# Editing a minibinder against an archaeal HEPN domain protein

The target is a HEPN domain-containing protein from Archaea. Its binding site is mostly helical, with lysines and arginines surrounding leucines and small polar residues.

Target sequence: MVNTRAVTPSLHQNYLQKAQECFASAQDAFAKNHWNSCVINAVYSGISAEYALTVFHLSQRCIGERHNEVLQLIRQIKVLPGMDLNKKIQQLSSLLGLKNQAEYEEKLITSNEADLALKHAERFLDWAKELTR

Starting minibinder, 94 residues: MKLDEEDFDLLEFSILQLSELENAKEFGEEQKEQFENWLFANKEFFKYISEDLYDKIMEKADKVKASGNDKEKAAKLFSEMKEILKDEKEKLKQ

Backbone model:
């Protein structure tokens, strides 16, 4: 069972704003070759966009940022069956997989990791905006 | 089948994640969770590409699950899965 808190669906707009701000920060960091900061912001853009989706569609969000709980909740959103949901889950999962490395592990984020994270965050955010209209 | 840029980025990131698992210092509970999350997120995408790719990856995944905490056996299996995905990526570029 996923631990969630109830959130009024219209407040999804606040999570979209947070996601967009984090994504803009990730773009700035990437332009400066700040790979670690880029990924940190891309990950939080993805998390905020996921909150927007589940608040809009399910009136709730995850309490934490645990990888499996976030992915399990987003799968409960009822969209038309198709590859788009699976690809977006894959993008979000990939971002979450970089979270520990970007935040506290001793290994530095590479430029390739940052580039992929930025692309995934952009595509995920665009998709979240489409599904919360 | 023709994949777009988004699909190739997804495939490339999946390969990158297996490299992290392959290079981990151990294969304990954290790495098992990381692998299960990877498989959960990626398996339907592999099936979307082809049933053959899906079957090949799932066969290796079953062997990873059977490897217990054997880091060297798991790393070899991760390397084999990376090669399967890299070969598929190259075929799809053509």
């Amino acid at each position: 069972m996923v631990n969630t808190r109830a959130v009024t669906p219209s407040l999804h707009q606040n999570y979209l704003q947070k996601a967009q701000e984090c994504f803009a920060s990730a773009q700035d960091a990437f332009a400066k070759n700040h790979w670690n900061s880029c990924v940190i912001n891309a990950v939080y853009s993805g998390i905020s966009a996921e909150y927007a989706l589940t608040v809009f569609h399910l009136s709730q969000r995850c309490i934490g940022e645990r990888h499996n709980e976030v992915l399990q909740l987003i799968r409960q959103i009822k969209v038309l069956p198709g590859m788009d949901l699976n690809k977006k889950i894959q993008q979000l999962s990939s971002l979450l997989g970089l979270k520990n490395q970007a935040e506290y592990e001793e290994k530095l984020i590479t430029s390739n990791e940052a580039d992929l994270a930025l692309k995934h965050a952009e595509r995920f955010l665009d998709w979240a905006k489409e599904l919360t209209r | 089948m023709k994949l777009d840029e988004e699909d190739f980025d997804l495939l490339e990131f999946s390969i990158l994640q297996l490299s992290e698992l392959e290079n981990a210092k151990e294969f304990g509970e954290e790495q098992k969770e990381q692998f299960e999350n990877w498989l959960f997120a990626n398996k339907e995408f592999f099936k979307y590409i082809s049933e053959d790719l899906y079957d090949k990856i799932m066969e290796k995944a079953d062997k990873v699950k059977a490897s217990g905490n054997d880091k060297e056996k798991a790393a070899k299996l991760f390397s084999e899965m990376k090669e399967i995905l890299k070969d598929e990526k190259e075929k799809l570029k053509q």

The binder meets this site mainly through its first two helices. Each trial replaces binder residues in the working design, the best so far, and is judged against it. All structures and binding changes here are computational predictions, not observations.

## S14N and E44M

Q: S14 in helix 1 grazes target Q90, and E44 in helix 2 rests against target N86. What do asparagine and methionine do here?

A: The pair is expected to hurt badly. No reliable bound pose emerges, and the modest original contacts don't explain why.

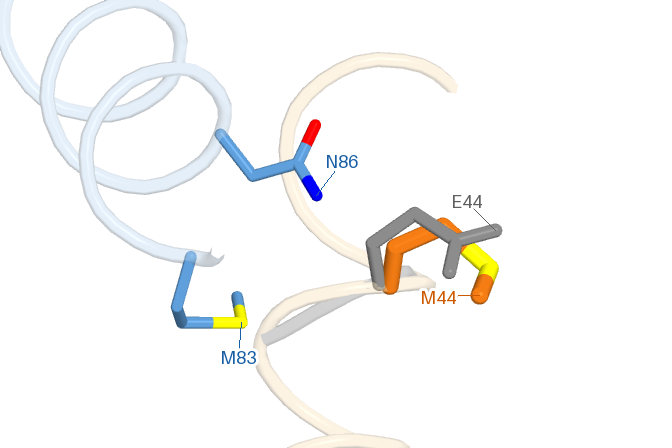
E44M laid onto the earlier pose near target M83 and N86, with the old side chain gray, the new one orange and target residues blue. Here and below, any dashes link polar atoms that lie close in one sampled model; the text counts only contacts that most of the models share.

## E5K and N37T

Q: E5 in helix 1 forms a salt bridge with target K119, while N37 in helix 2 lies against target H67. How do lysine and threonine fare?

A: They are expected to hurt considerably. K5 puts a positive charge beside target K119, and T37 only skims target H67 and its surroundings. Repulsion is a plausible cause, though either replacement could contribute.

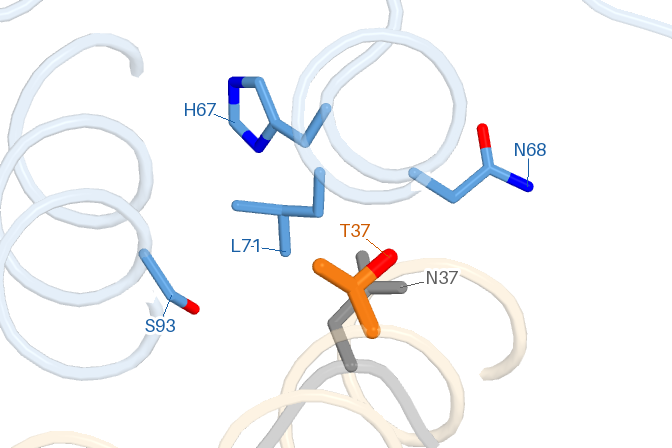
N37T with target H67, N68, L71 and S93.

## D9S and L16R

Q: In helix 1, D9 bridges to target K119 and R123, and both D9 and L16 touch target L116. What follows from serine and arginine?

A: Expect them to hurt greatly. The model cannot place the binder confidently. Serine removes a complementary charge and arginine brings charge to a greasy contact, so both are suspects.

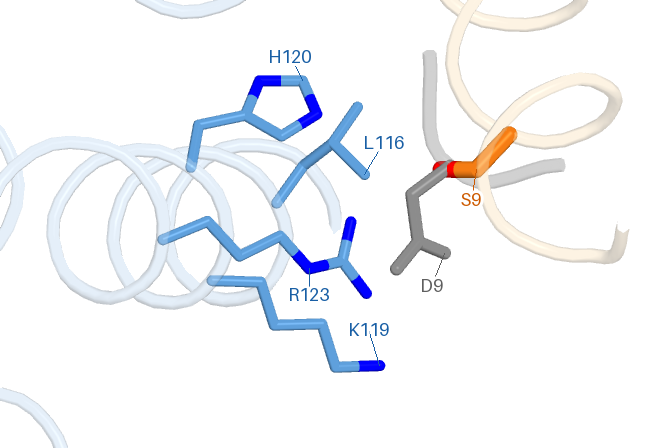
D9S with target L116, K119, H120 and R123.

## F13R and N42L

Q: F13 in helix 1 nestles among target S94, L98, L116 and H120. N42 in helix 2 hydrogen-bonds to target Q90. What if they become arginine and leucine?

A: This is expected to hurt severely, leaving no dependable pose. Burying a charge among leucines may be costly, and L42's side chain cannot hydrogen-bond.

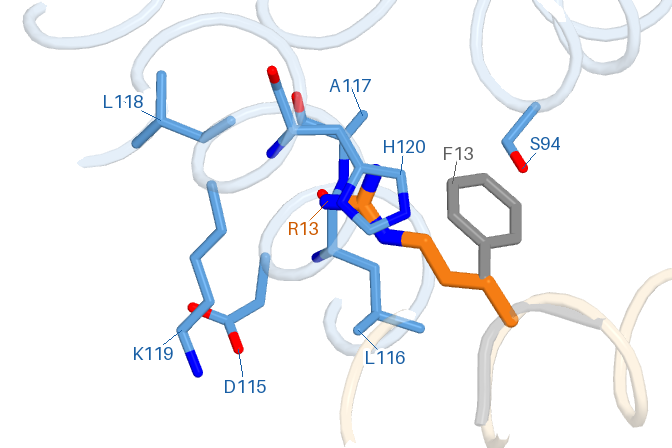
F13R laid onto the earlier pose near target S94, L116 and H120.

## E33Y

Q: E33 in helix 2 just brushes target N68. What does tyrosine change?

A: Predicted binding stays about level, so E33 remains. Y33 lies along target R66, H67 and N68, hydrogen-bonding to the last two. Extra contacts evidently need not improve a design.

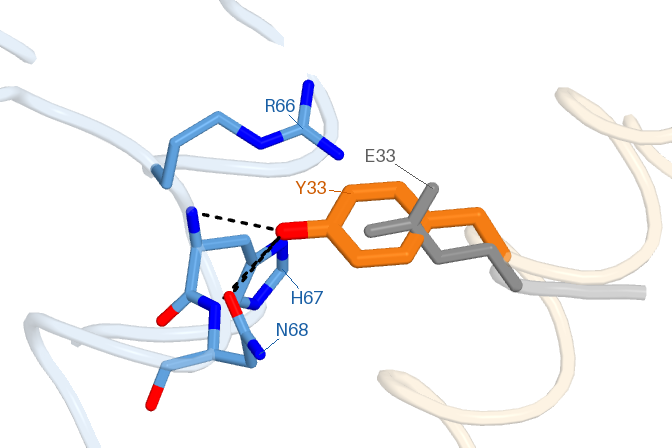
E33Y with target R66, H67 and N68.

## E12Q and L16Y

Q: E12 hydrogen-bonds to target N112 and, like its helix 1 neighbor L16, leans on target L116. How do glutamine and tyrosine compare?

A: Together they are expected to hurt a lot. Q12 loses the hydrogen bond and scarcely reaches target L116, while Y16 presses against target N112 and L116. The larger ring may crowd its neighbor.

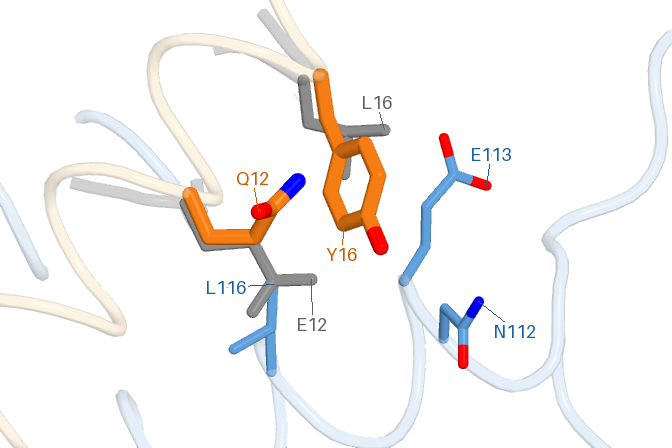
L16Y and E12Q with target N112, E113 and L116.

## F13T

Q: What happens when F13, set among target S94, L98, L116 and H120, alone becomes threonine?

A: Little change is expected, and F13 stays. T13 gives up the ring's packing but hydrogen-bonds to target H120, which may compensate.

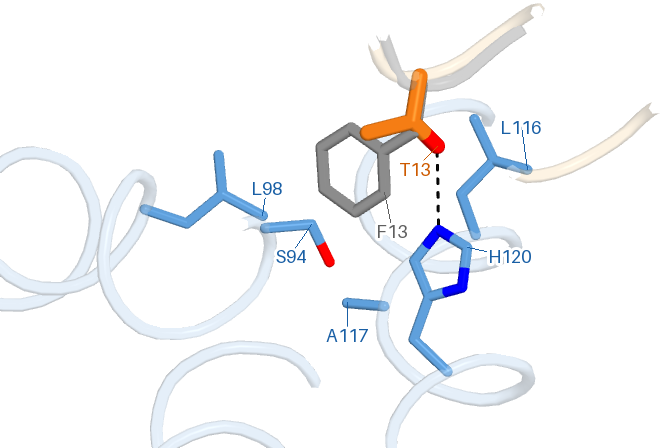
F13T with target S94, L98, L116 and H120.

## E30Q

Q: E30 in helix 2 sits near target E105, another negative charge. What does neutral glutamine do?

A: It is expected to make little difference and is not kept. Q30 removes the like-charge pairing and grazes target N100, suggesting that any repulsion is mild.

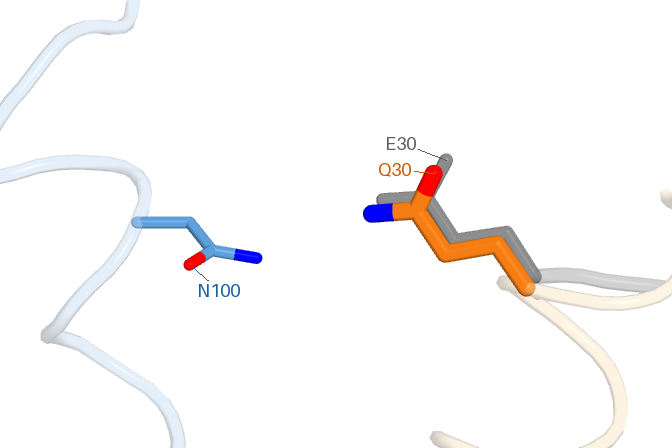
E30Q with target N100.

## E5M and D9L

Q: E5 and D9 both pair with target K119, and D9 also reaches target R123 and L116. How do methionine and leucine fare?

A: They are expected to hurt heavily, and no convincing pose is found. Hydrophobic side chains cannot form salt bridges, probably leaving this positive patch poorly matched.

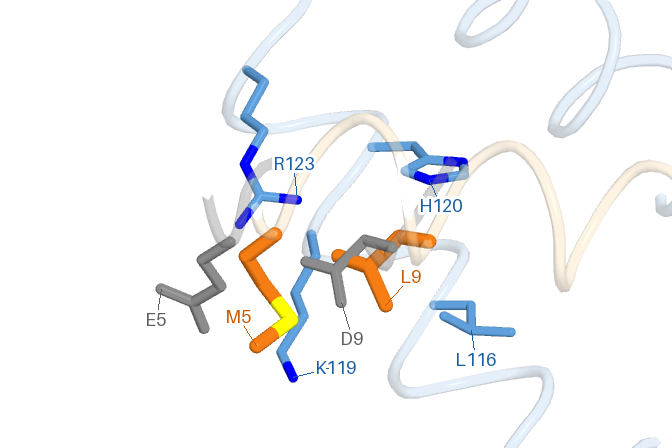
D9L and E5M with target L116, K119, H120 and R123.

## E20N and N69S

Q: E20 in helix 1 bridges to target K107 but also sits near target E113. N69, in a binder loop, makes no lasting target contact. What do asparagine and serine bring?

A: The pair is expected to help, and both enter the working design. N20 hydrogen-bonds to target K107 without a charge to repel target E113. That is a plausible explanation, although S69, still without steady contact, could contribute indirectly.

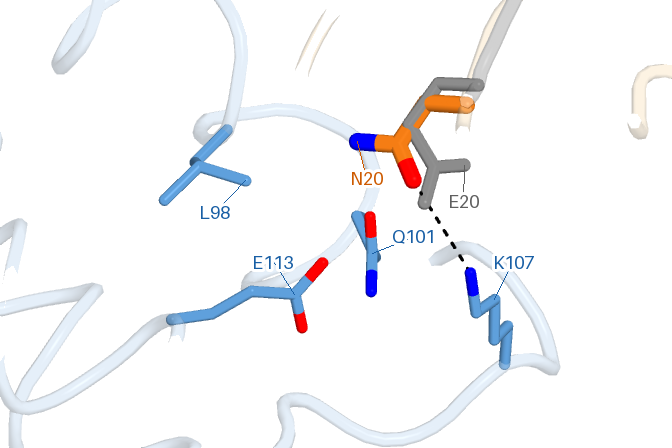
E20N with target L98, Q101, K107 and E113.

## E5N and F45Y

Q: E5 now only grazes target R123, and F45 in helix 2 rests on target Q90. What about asparagine and tyrosine?

A: These replacements are expected to hurt. N5 still brushes target R123, Y45 touches target K87 as well as Q90, and binder L10 gains a backbone hydrogen bond to target Q90. The contacts don't explain the decline.

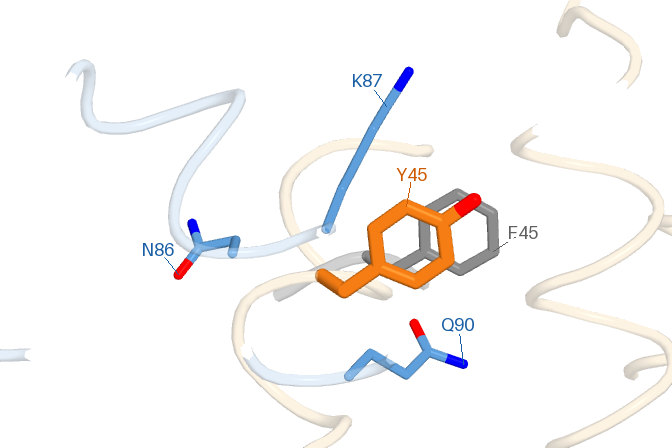
F45Y with target N86, K87 and Q90.

## Q17R

Q: Q17 in helix 1 touches and hydrogen-bonds to target S94. How does arginine compare?

A: The prediction is roughly unchanged, so Q17 stays. R17 still touches target S94 and shifts its hydrogen bond to target S93, apparently an even trade.

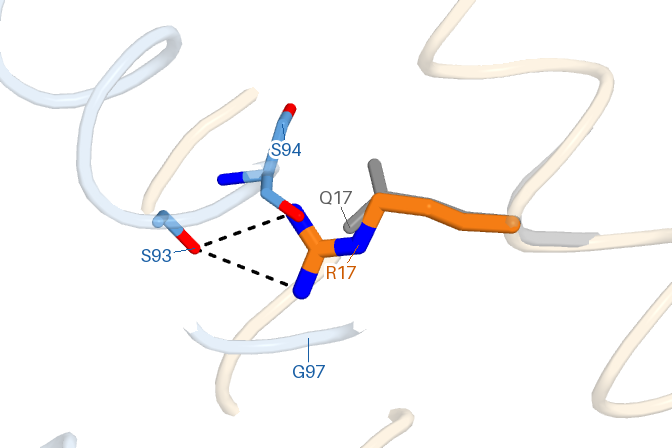
Q17R with target S93, S94 and G97.

## E6Q and L16Y

Q: E6 in helix 1 bridges to target K88, hydrogen-bonds to target Q91 and touches target R123. L16 now lies against target E113. What do glutamine and tyrosine do?

A: The combination is expected to hurt sharply, with no trustworthy pose. Lost charge could be responsible, as could Y16, which also features in an earlier poor pair.

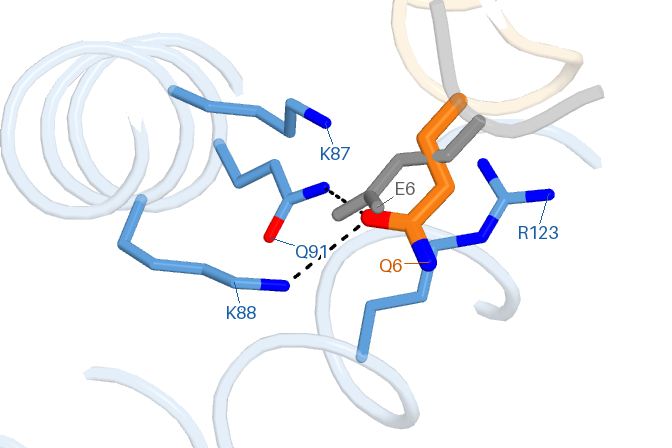
E6Q with target K87, K88, Q91 and R123.

## D7E

Q: D7 in helix 1 forms a salt bridge with target K87. What does the longer glutamate change?

A: Binding is expected to hold about steady, and D7 remains. E7 keeps the bridge and adds packing against target K87, while binder Y48 loses its contact there, perhaps offsetting the gain.

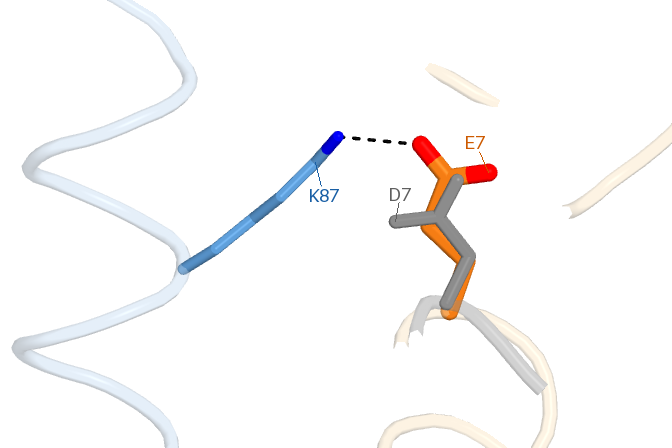
D7E with target K87.

## E5K and F13E

Q: E5 skims target R123, and F13 fills the space by target S94, L98, L116 and H120. What if they become lysine and glutamate?

A: Expect this to hurt badly. The pose becomes uncertain. Since neutral threonine is tolerated at 13, charge there may be the problem, but K5 could also repel the positive patch.

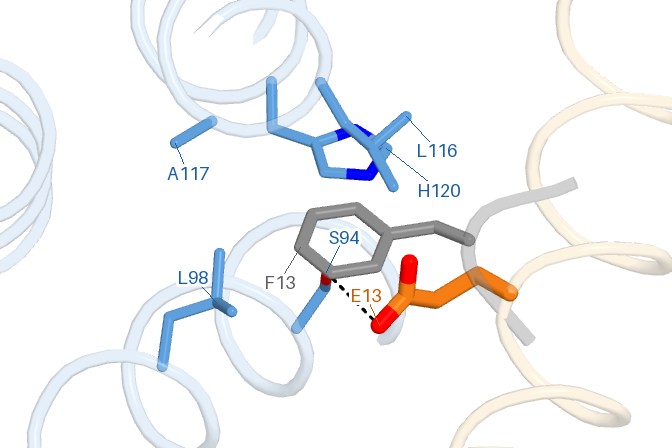
F13E with target S94, L98, L116 and H120.

## K25H

Q: K25, in a binder loop, bridges to target E106. How does histidine fare?

A: No real change is predicted, and K25 stays. H25 hardly reaches target E106, so this peripheral bridge seems dispensable.

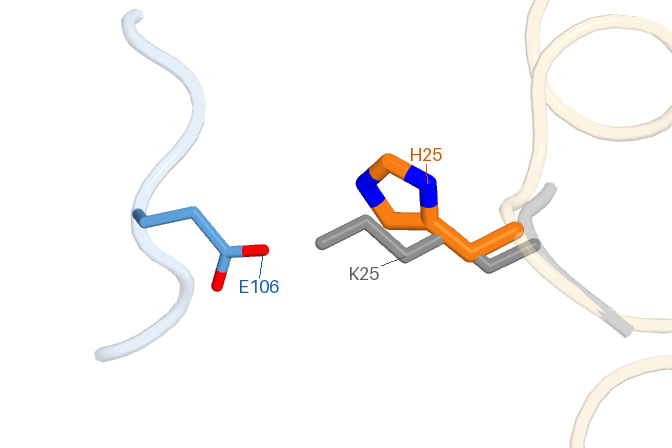
K25H with target E106.

## E6R and L16P

Q: E6 engages target K88, Q91 and R123, while L16 touches target E113. What follows from arginine and proline?

A: They are expected to hurt greatly, and no credible pose results. Arginine would face positive charges, and proline may disrupt helix 1.

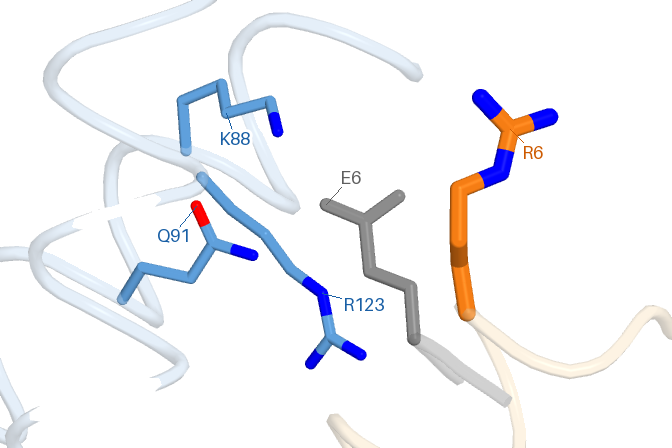
E6R laid onto the earlier pose near target K88, Q91 and R123.

## E6L

Q: What happens when E6, the partner of target K88, Q91 and R123, alone becomes leucine?

A: It is expected to hurt. L6 lies against target Q91 and R123, but the salt bridge and hydrogen bond vanish. Although binder E5 regains its bridge to target K119, the acid at 6 appears to matter.

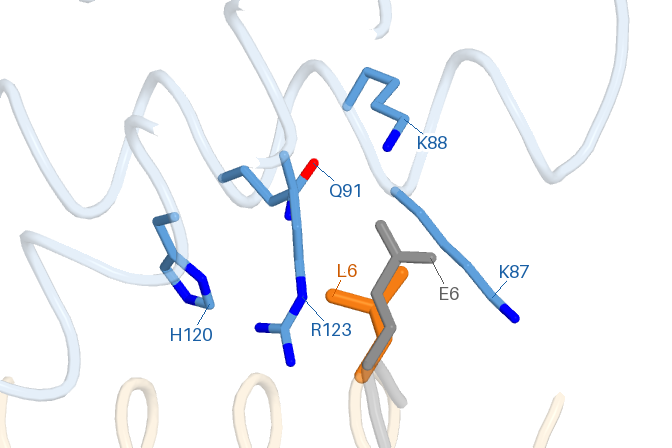
E6L with target K87, K88, Q91, H120 and R123.

## D7A

Q: What does alanine do in place of D7, which bridges to target K87?

A: It is expected to help and joins the working design. A7 only brushes target K87, which now forms salt bridges with binder D4 and E6. Either acid at 7 may compete with those partners, and alanine also favors helices.

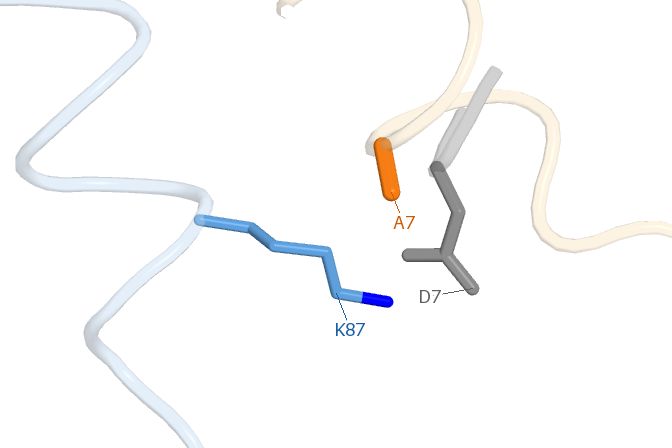
D7A with target K87.

## The design with D7A, E20N and N69S

The best design overall carries these three replacements. It is predicted to bind far better than the start, with a confidently modelled interface.

Final sequence: MKLDEEAFDLLEFSILQLSNLENAKEFGEEQKEQFENWLFANKEFFKYISEDLYDKIMEKADKVKASGSDKEKAAKLFSEMKEILKDEKEKLKQ

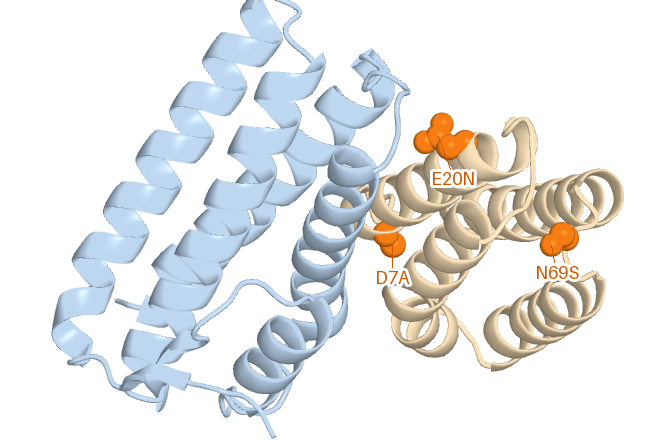
The final complex, with the target pale blue, the binder pale orange and side chains that differ from the start as orange spheres.

## What this target wants

The predictions favor acids at binder positions 4, 6 and 9, facing target K87, K88 and R123, with small, neutral alanine at 7. The evidence is most direct at 6 and 7.

Binder L10, F13 and L16 supply packing along helix 1, and E12 leans on target L116. Position 13 also accepts threonine. Neutral, polar N20 suits the mixed charges nearby, hydrogen-bonding to target E113 in the final model. In helix 2, A41's backbone, N42's amide and F45's ring gather around target Q90, flanked by binder F40 and Y48.

The predictions discourage removing the acid at 6. Less certainly, since these replacements come in pairs, they argue against losing the acid at 9, lysine at 5, charge at 13, and arginine, tyrosine or proline at 16. The peripheral replacements at 25, 30 and 33 offer no predicted gain.